# Mutating a nanobody against a cupin domain protein

## The target and its site

The target is a cupin domain-containing protein, possibly one domain of a longer chain. The site combines a surface of beta strands with neighbouring loops, mixing hydrophobic and polar side chains.

Target sequence: MIKIEEMSEGPLVKDLKALAEFAQDAIVSKVFLDRPAVNMTLFCMSRGQSLSEHTASKPAAIHVLQGRGVIHLGEEKYDATAGTWVYMPKDQRHAIDAAEDMVFLLTLFKQG

The binder is a nanobody of 112 residues, numbered sequentially rather than by an antibody scheme.

Starting sequence: EVQLVESGGGLVQAGGSLRLSCVASGIDIGSSYLAWYRQPPGNERDWVATIYKDDISYADSVKGRFTVSRDNAKNTLYLQMNSLEPEDTATYYCWDIFDGIWGQGTLVTVSS

Predicted starting complex, target first:
């Protein structure tokens, strides 16, 4: 069961390796931080899964922690591996295909 | 602007049923990554269920009793809750994962 630290304004330390979980032929997402300025979610996409093209109402960053896939930004596509970091402004069209079991961190910037 | 508005909460006896609604604006729920969470009194928010495209997953504590569905024409996400137990007492929230937006919540109280 995933718990969100809604009532805390203090520092937070998390072991993302321990938080990561995969489900067969599925995407698992876990919100581990939600504060007024920022939301952070860990995504674990099993090989072959896709997040279809969409936009977000907030600027965001994707940081690939493990595995490999393809990140689409509008009409452009980019190979993504551990260490790949992407900034997306508000309303940027994007999609993600997991070529391997893939872990990435999604950060949403809620203020600005 | 993305908004989510929950409704349908109330007081129900153990063993009873309720259907919660989450009406969305500013997004298309058919292509969105949405979830139900609940916050028991004095506790943090716990994951209940997630829907993305045709993939629906449930927390073990609600499997077989709760059902997620949506009506794309009404842009509304539903949570059908059956066989309710006092432990299901909580404020229920819908959550837009891509946009990092919570609804305001709807209170469900299950009396023994």
């Amino acid at each position: 069961m995933i718990k969100i630290e809604e009532m805390s304004e203090g520092p937070l330390v998390k072991d993302l390796k321990a938080l990561a979980e995969f489900a067969q032929d599925a995407i698992v997402s876990k919100v581990f931080l939600d504060r007024p300025a920022v939301n952070m979610t860990l995504f674990c996409m099993s090989r072959g899964q896709s997040l279809s093209e969409h936009t977000a109402s907030k600027p965001a960053a994707i940081h690939v922690l493990q595995g490999r896939g393809v990140i689409h930004l509008g009409e452009e596509k980019y190979d993504a591996t551990a260490g790949t970091w992407v900034y997306m402004p508000k309303d940027q069209r994007h999609a993600i295909d997991a070529a391997e079991d893939m872990v990435f961190l999604l950060t949403l910037f809620k203020q600005g | 602007e993305v908004q989510l508005v929950e409704s349908g909460g109330g007081l129900v006896q153990a063993g009873g049923s309720l259907r919660l609604s989450c009406v969305a604006s500013g997004i298309d729920i058919g292509s969105s990554y949405l979830a139900w969470y609940r916050q028991p009194p004095g506790n943090e928010r716990d994951w209940v269920a997630t829907i993305y495209k045709d993939d629906i997953s449930y927390a073990d504590s609600v499997k077989g009793r709760f059902t997620v569905s949506r009506d794309n024409a009404k842009n509304t996400l539903y949570l059908q809750m059956n066989s309710l137990e006092p432990e299901d007492t909580a404020t229920y929230y819908c959550w837009d994962i891509f946009d990092g937006i919570w609804g305001q919540g709807t209170l469900v109280t299950v009396s023994s």

Nothing here is measured: every structure and every effect on binding comes from a model. Each step mutates the baseline, the best binder so far, and is compared with it.

## Step 1: D to Q at position 99, I to K at position 101

Binder D99, in CDR3, hydrogen bonds to target S57, including its backbone, while I101 grazes target K58. The predicted effect is negative.

Q99 loses those bonds, K101 finds no steady partner, and the binder shifts. The lost bonds may be responsible, as may a lysine near target K58.

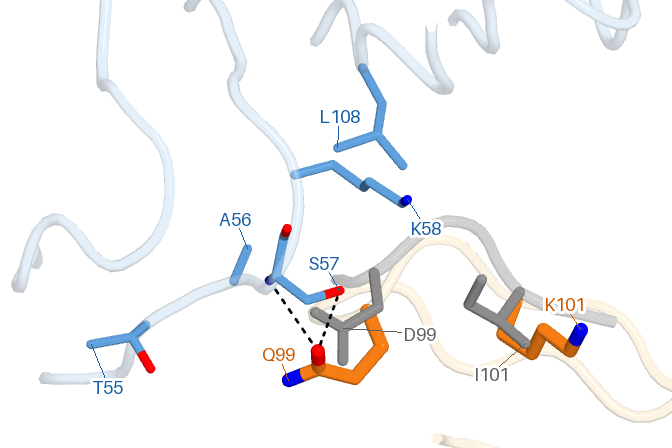
Mutations D to Q at position 99 and I to K at position 101, with old side chains gray, new ones orange, and target residues, including S57 and K58, blue. These views use one predicted model apiece and draw its polar contacts as dashes; the text follows the consensus of the predictions, so the two can differ.

## Step 2: F to D at position 98, D to R at position 99

Binder F98 rests against target L51 and H54, next to D99 and its bonds to target S57. Computed binding goes down sharply.

The model cannot place this binder reliably. Losing both an aromatic contact and a polar anchor is a plausible cause.

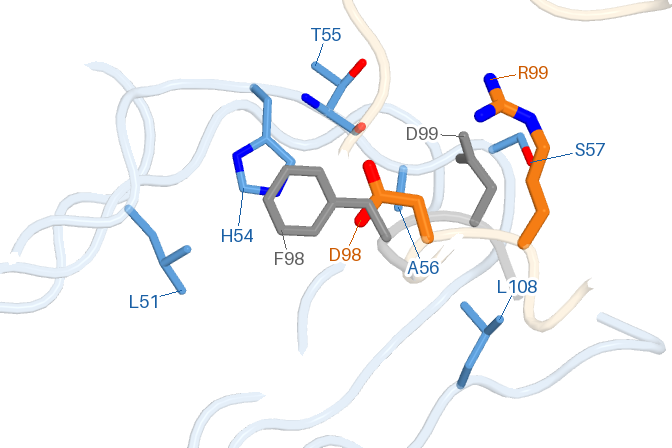
Mutations F to D at position 98 and D to R at position 99, with target L51, H54 and S57.

## Step 3: F to E at position 98, D to V at position 99

The same residues change, one lying against target L51 and H54, the other bonded to target S57. This pair is expected to hurt badly.

No dependable complex emerges. Glutamate probably suits a leucine neighbour poorly, and valine's side chain cannot hydrogen bond.

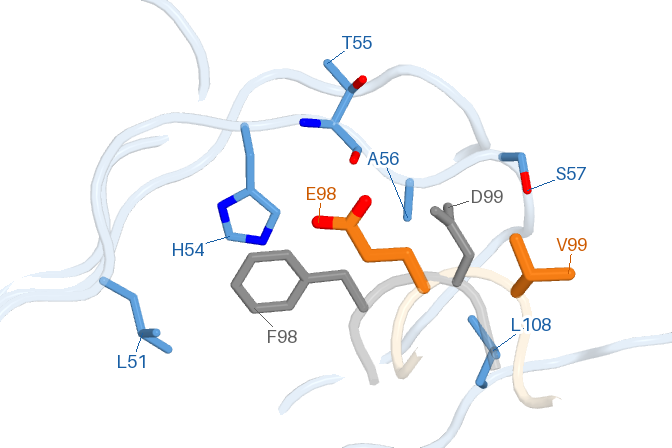
Mutations F to E at position 98 and D to V at position 99, with target L51, H54 and S57.

## Step 4: K to Y at position 53, I to E at position 101

Binder K53, in CDR2, hydrogen bonds to target S52, and I101 lies at the edge of target K58. Computed binding stays about level, and the baseline is kept.

Y53 only brushes target S52, while E101 forms a salt bridge with target K58. The loss and gain may cancel, or both may matter little.

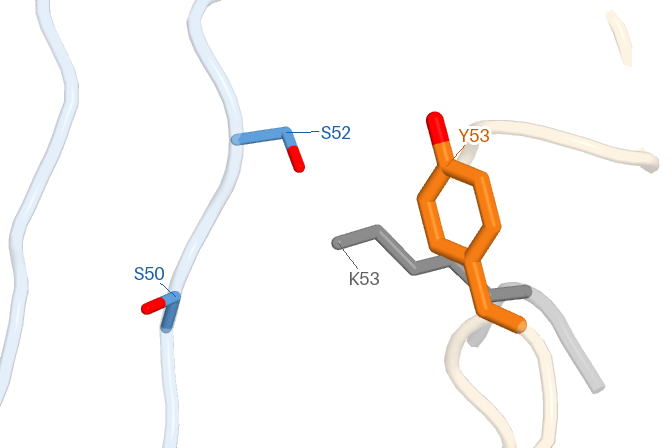
Mutation K to Y at position 53, with target S50 and S52.

## Step 5: Y to H at position 33, D to L at position 99

Binder Y33, in CDR1, sits against target I27, F43 and L51 and hydrogen bonds to target S29. D99 holds target S57. The predicted effect is strongly negative.

The binder's placement becomes uncertain. Histidine offers the hydrophobic patch less surface, but losing D99 could be explanation enough.

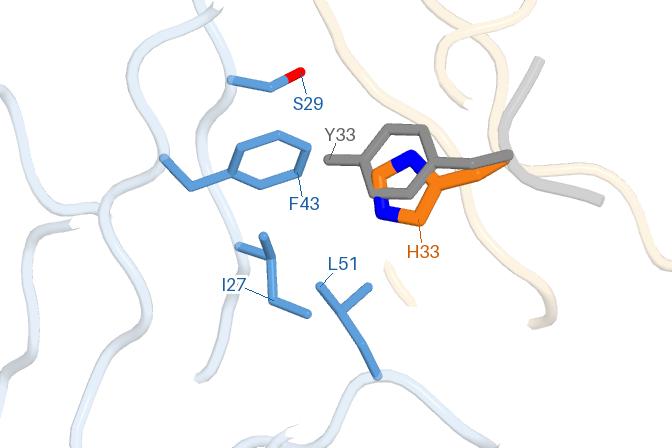
Mutation Y to H at position 33, with target I27, S29, F43 and L51.

## Step 6: F to Y at position 98, D to S at position 99

The ring against target L51 and H54 gains a hydroxyl, and the side chain bonded to target S57 shortens. Computed binding goes far down.

These modest changes leave no trustworthy pose. Serine may not reach the aspartate's partners, so tyrosine cannot be judged separately.

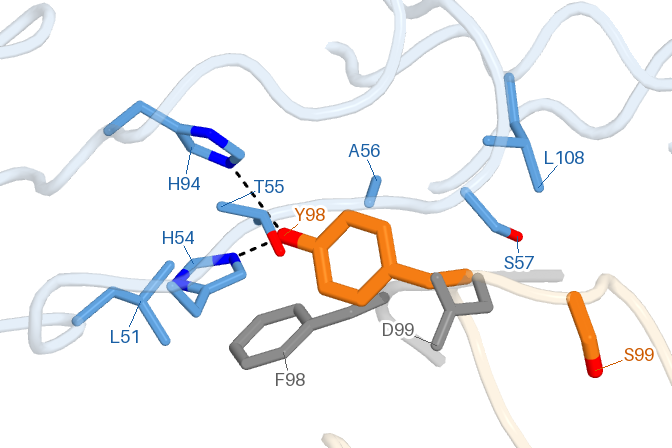
Mutations F to Y at position 98 and D to S at position 99, with target L51, H54 and S57.

## Step 7: K to Y at position 53, D to N at position 99

Binder K53 and D99 hydrogen bond to target S52 and S57, respectively. Replacing both is expected to hurt greatly.

The model settles on no reliable arrangement. Since Y53 appeared in step 4 without a net cost, suspicion falls on position 99.

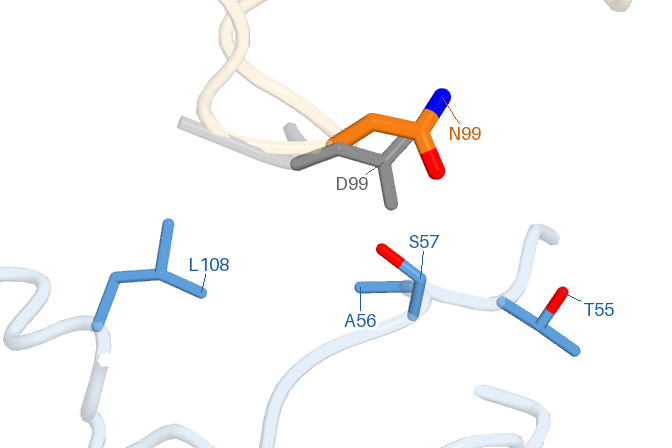
Mutation D to N at position 99, with target T55, A56 and S57.

## Step 8: D to V at position 99

Here only the aspartate bonded to target S57 changes. The predicted effect is large and negative.

This mutation alone makes the pose uncertain, suggesting that D99 anchors CDR3. It could also account for step 3 without any contribution from position 98.

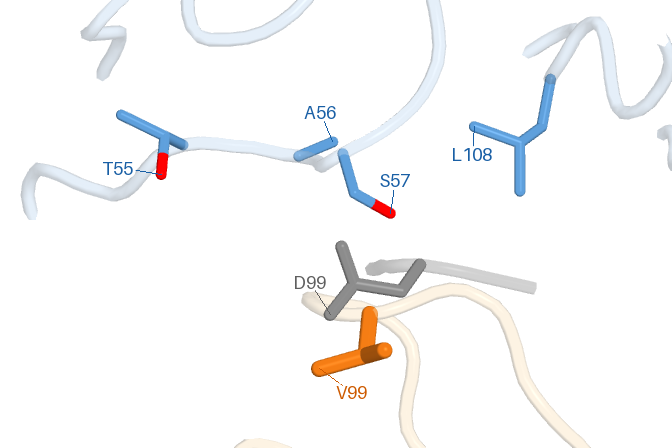
Mutation D to V at position 99, with target T55, A56, S57 and L108.

## Step 9: Y to S at position 33, F to R at position 98

Binder Y33 covers target I27, F43 and L51, and F98 meets target L51 and H54. Computed binding goes down steeply.

No convincing pose remains, even with D99 intact. At least one of the rings around target L51 therefore seems important.

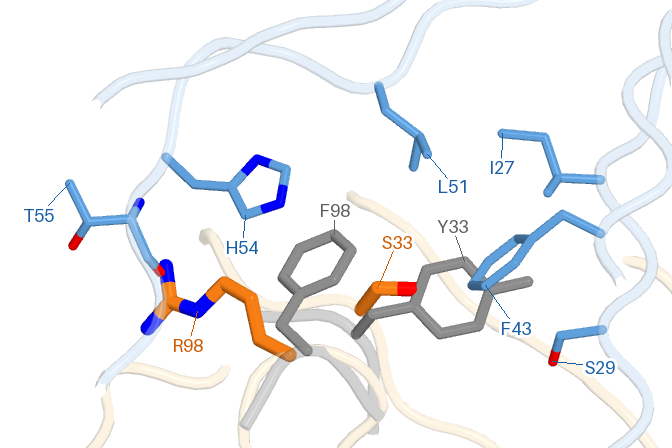
Mutations Y to S at position 33 and F to R at position 98, with target I27, F43, L51 and H54.

## Step 10: W to Y at position 95

Binder W95, in CDR3, leans on target V31 and N39. The predicted effect is strongly positive, and this design becomes the baseline.

Y95 keeps the contact with target V31 and hydrogen bonds to target N39, while Y33 settles against target S29. Tyrosine probably suits this mixed spot by offering a ring to the valine and a hydroxyl to the amide.

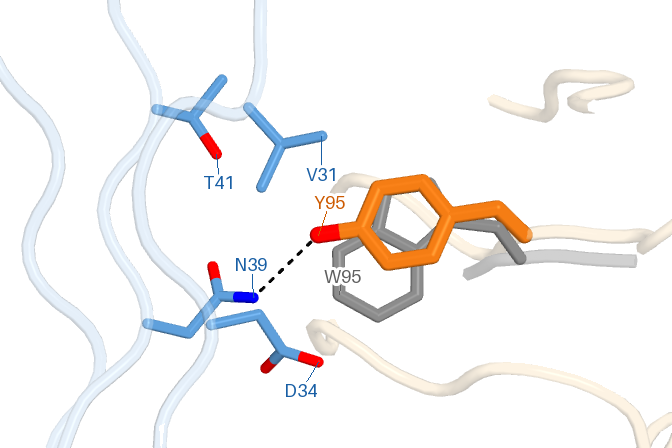
Mutation W to Y at position 95, with target V31 and N39.

## Step 11: D to Y at position 99, G to A at position 100

Binder D99 bonds to target S57 and now, through its backbone, to target K58. G100 skims target N39, K58 and L108. The pair is expected to hurt considerably.

A100 meets target N39, but Y99 loses the hydrogen bonds. A bulky ring apparently cannot replace the short polar anchor, though alanine may share the blame.

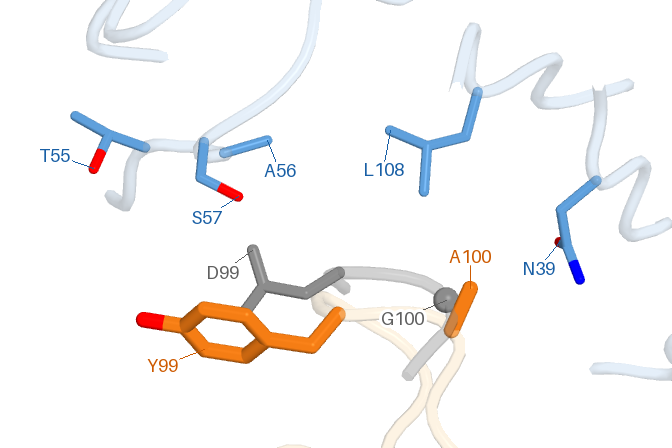
Mutations D to Y at position 99 and G to A at position 100, with target N39, S57 and L108.

## Step 12: I to D at position 97, G to A at position 100

Binder I97 touches target F43, and G100 lies loosely by target N39, K58 and L108. Computed binding goes down.

D97 keeps that contact and hydrogen bonds to target S29, and A100 meets target N39. The pose shifts, bringing binder D60 near the like-charged target E21. A charge beside phenylalanine or a stiffer loop could outweigh the new bond.

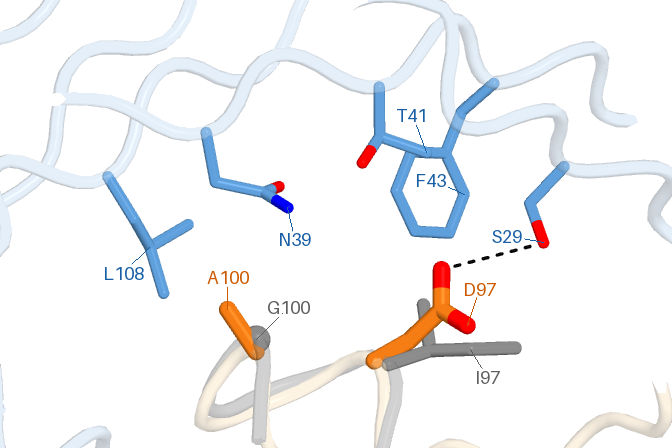
Mutations I to D at position 97 and G to A at position 100, with target S29, N39 and F43.

## Step 13: D to V at position 99

This mutation returns with Y95 present, replacing the residue bonded to target S57 and K58. The predicted effect is very negative.

V99 makes only glancing contacts, and the binder shifts, separating Y33 from target I27 and S29. The anchor seems to help position distant loops too.

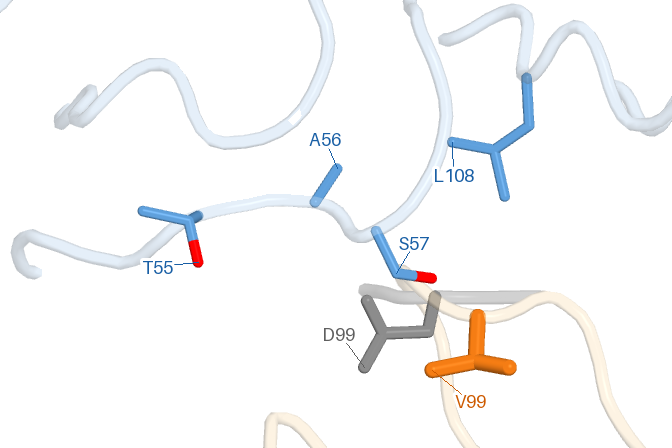
Mutation D to V at position 99, with target T55, A56, S57 and L108.

## Step 14: Y to F at position 33, Y to N at position 52

Binder Y33 contacts target I27, F43 and L51 and hydrogen bonds to target S29. Y52 touches target I27 and L51 and bonds to the target S52 backbone. Computed binding goes down a long way.

Both positions lose their hydrogen bonds and their contact with target I27. The pose shifts, and binder F98 leaves target L51. The aromatic cluster appears to loosen, though neither mutation is isolated.

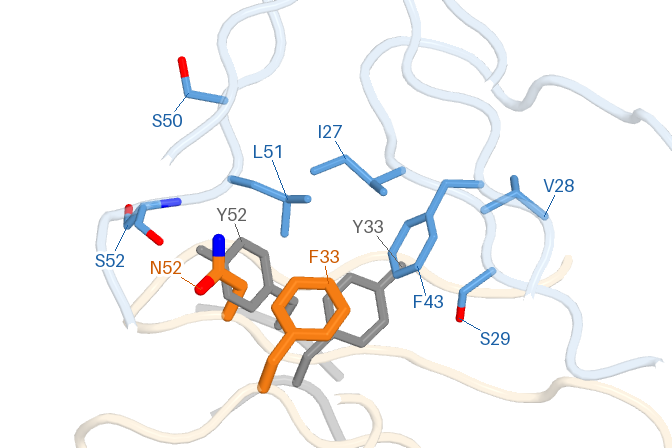
Mutations Y to F at position 33 and Y to N at position 52, with target I27, S29, L51 and S52.

## Step 15: Y to F at position 33, I to Q at position 97

Binder Y33 supplies a hydrogen bond to target S29 alongside its hydrophobic contacts, and I97 rests on target F43. These mutations are expected to help, and both enter the baseline.

F33 retains the packing, while Q97 hydrogen bonds to target S29 and T41 and still touches target F43. In the shifted pose, binder Y37 bonds to the target S29 backbone and W47 meets target V28 and K30. Glutamine may take over the lost hydroxyl's role without the charge of D97. That F33 is tolerated here points toward N52 in step 14.

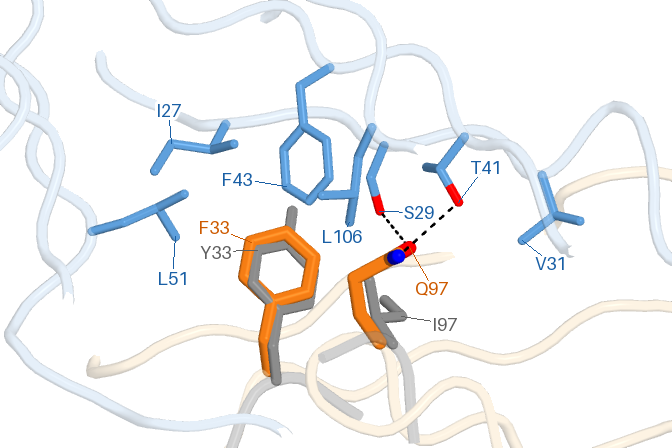
Mutations Y to F at position 33 and I to Q at position 97, with target I27, S29, T41 and F43.

## Step 16: Q to L at position 97

Binder Q97 links target S29 and T41 beside target F43. With leucine, the predicted effect is negative.

L97 makes only faint contacts, the pose moves, and binder Y37 loses its bonds to the target backbone. This supports a role for the amide, at least alongside F33.

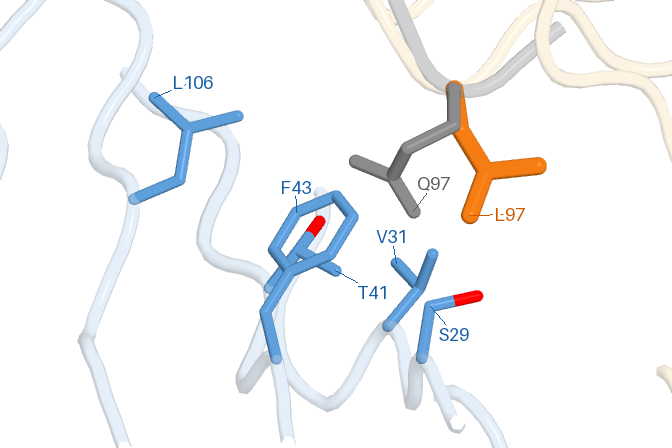
Mutation Q to L at position 97, with target S29, T41 and F43.

## Step 17: D to N at position 99

Binder D99 still bonds to target S57 and K58. The neutral amide is expected to hurt.

N99 keeps the same hydrogen bonds, so the contacts do not explain the loss. The negative charge may matter, perhaps because target K58 is nearby.

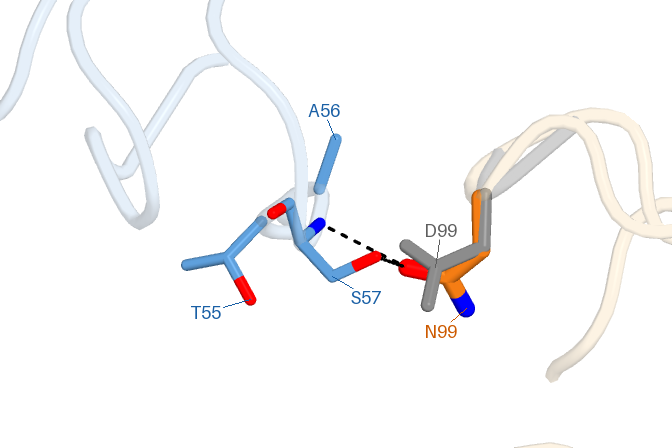
Mutation D to N at position 99, with target T55, A56 and S57.

## Step 18: T to I at position 50, S to A at position 57

In CDR2, binder T50 brushes target I27 and S29, and binder S57 lies lightly against target A23 and A26 through V28. Computed binding goes up, and both mutations are kept.

I50 fits against target V28 and S29, while A57 remains peripheral. Binder D55 reaches target D25, and Y52 leaves target I27. Better hydrophobic packing is a likely reason, but the mutations are not tested separately.

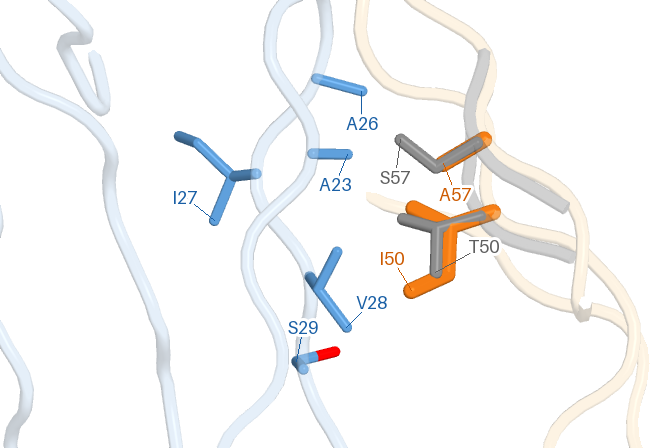
Mutations T to I at position 50 and S to A at position 57, with target A23, I27, V28 and S29.

## The resulting design

The design from step 18 is the best overall, carrying F33, I50, A57, Y95 and Q97. Its predicted binding is far better than that of the start, and its interface is modelled with confidence.

Final sequence: EVQLVESGGGLVQAGGSLRLSCVASGIDIGSSFLAWYRQPPGNERDWVAIIYKDDIAYADSVKGRFTVSRDNAKNTLYLQMNSLEPEDTATYYCYDQFDGIWGQGTLVTVSS

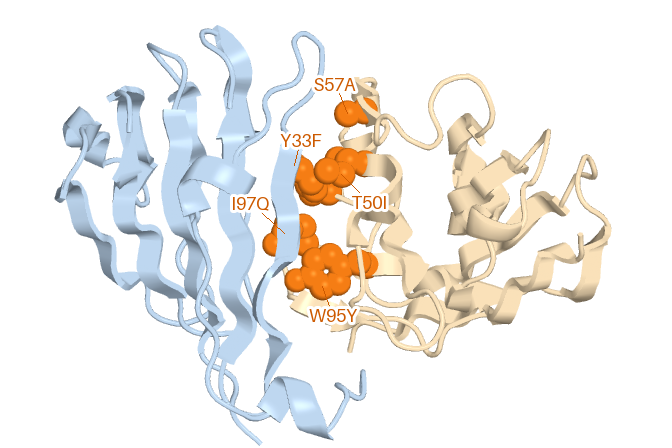
The final complex, with the target pale blue, the binder pale orange and side chains that differ from the start as orange spheres.

## What this target wants

The predictions favor aromatic binder residues at positions 33, 52 and 98 around target L51, with F33 also covering target I27 and F43. They favor isoleucine at position 50 against target V28, tested only together with A57.

Where the strands turn polar, they favor Y95 reaching target N39 and a neutral amide, Q97, bonding to target S29 and T41. At position 99 they favor aspartate for the target loop at S57 and K58, since every design replacing it has poorer computed binding. Binder framework residues Y37, E44, W47 and W102 add support but are untested.

The predictions argue against replacing D99, even with asparagine, and against leucine at position 97. Less directly, they discourage A100 and small polar or charged substitutes for the rings around target L51.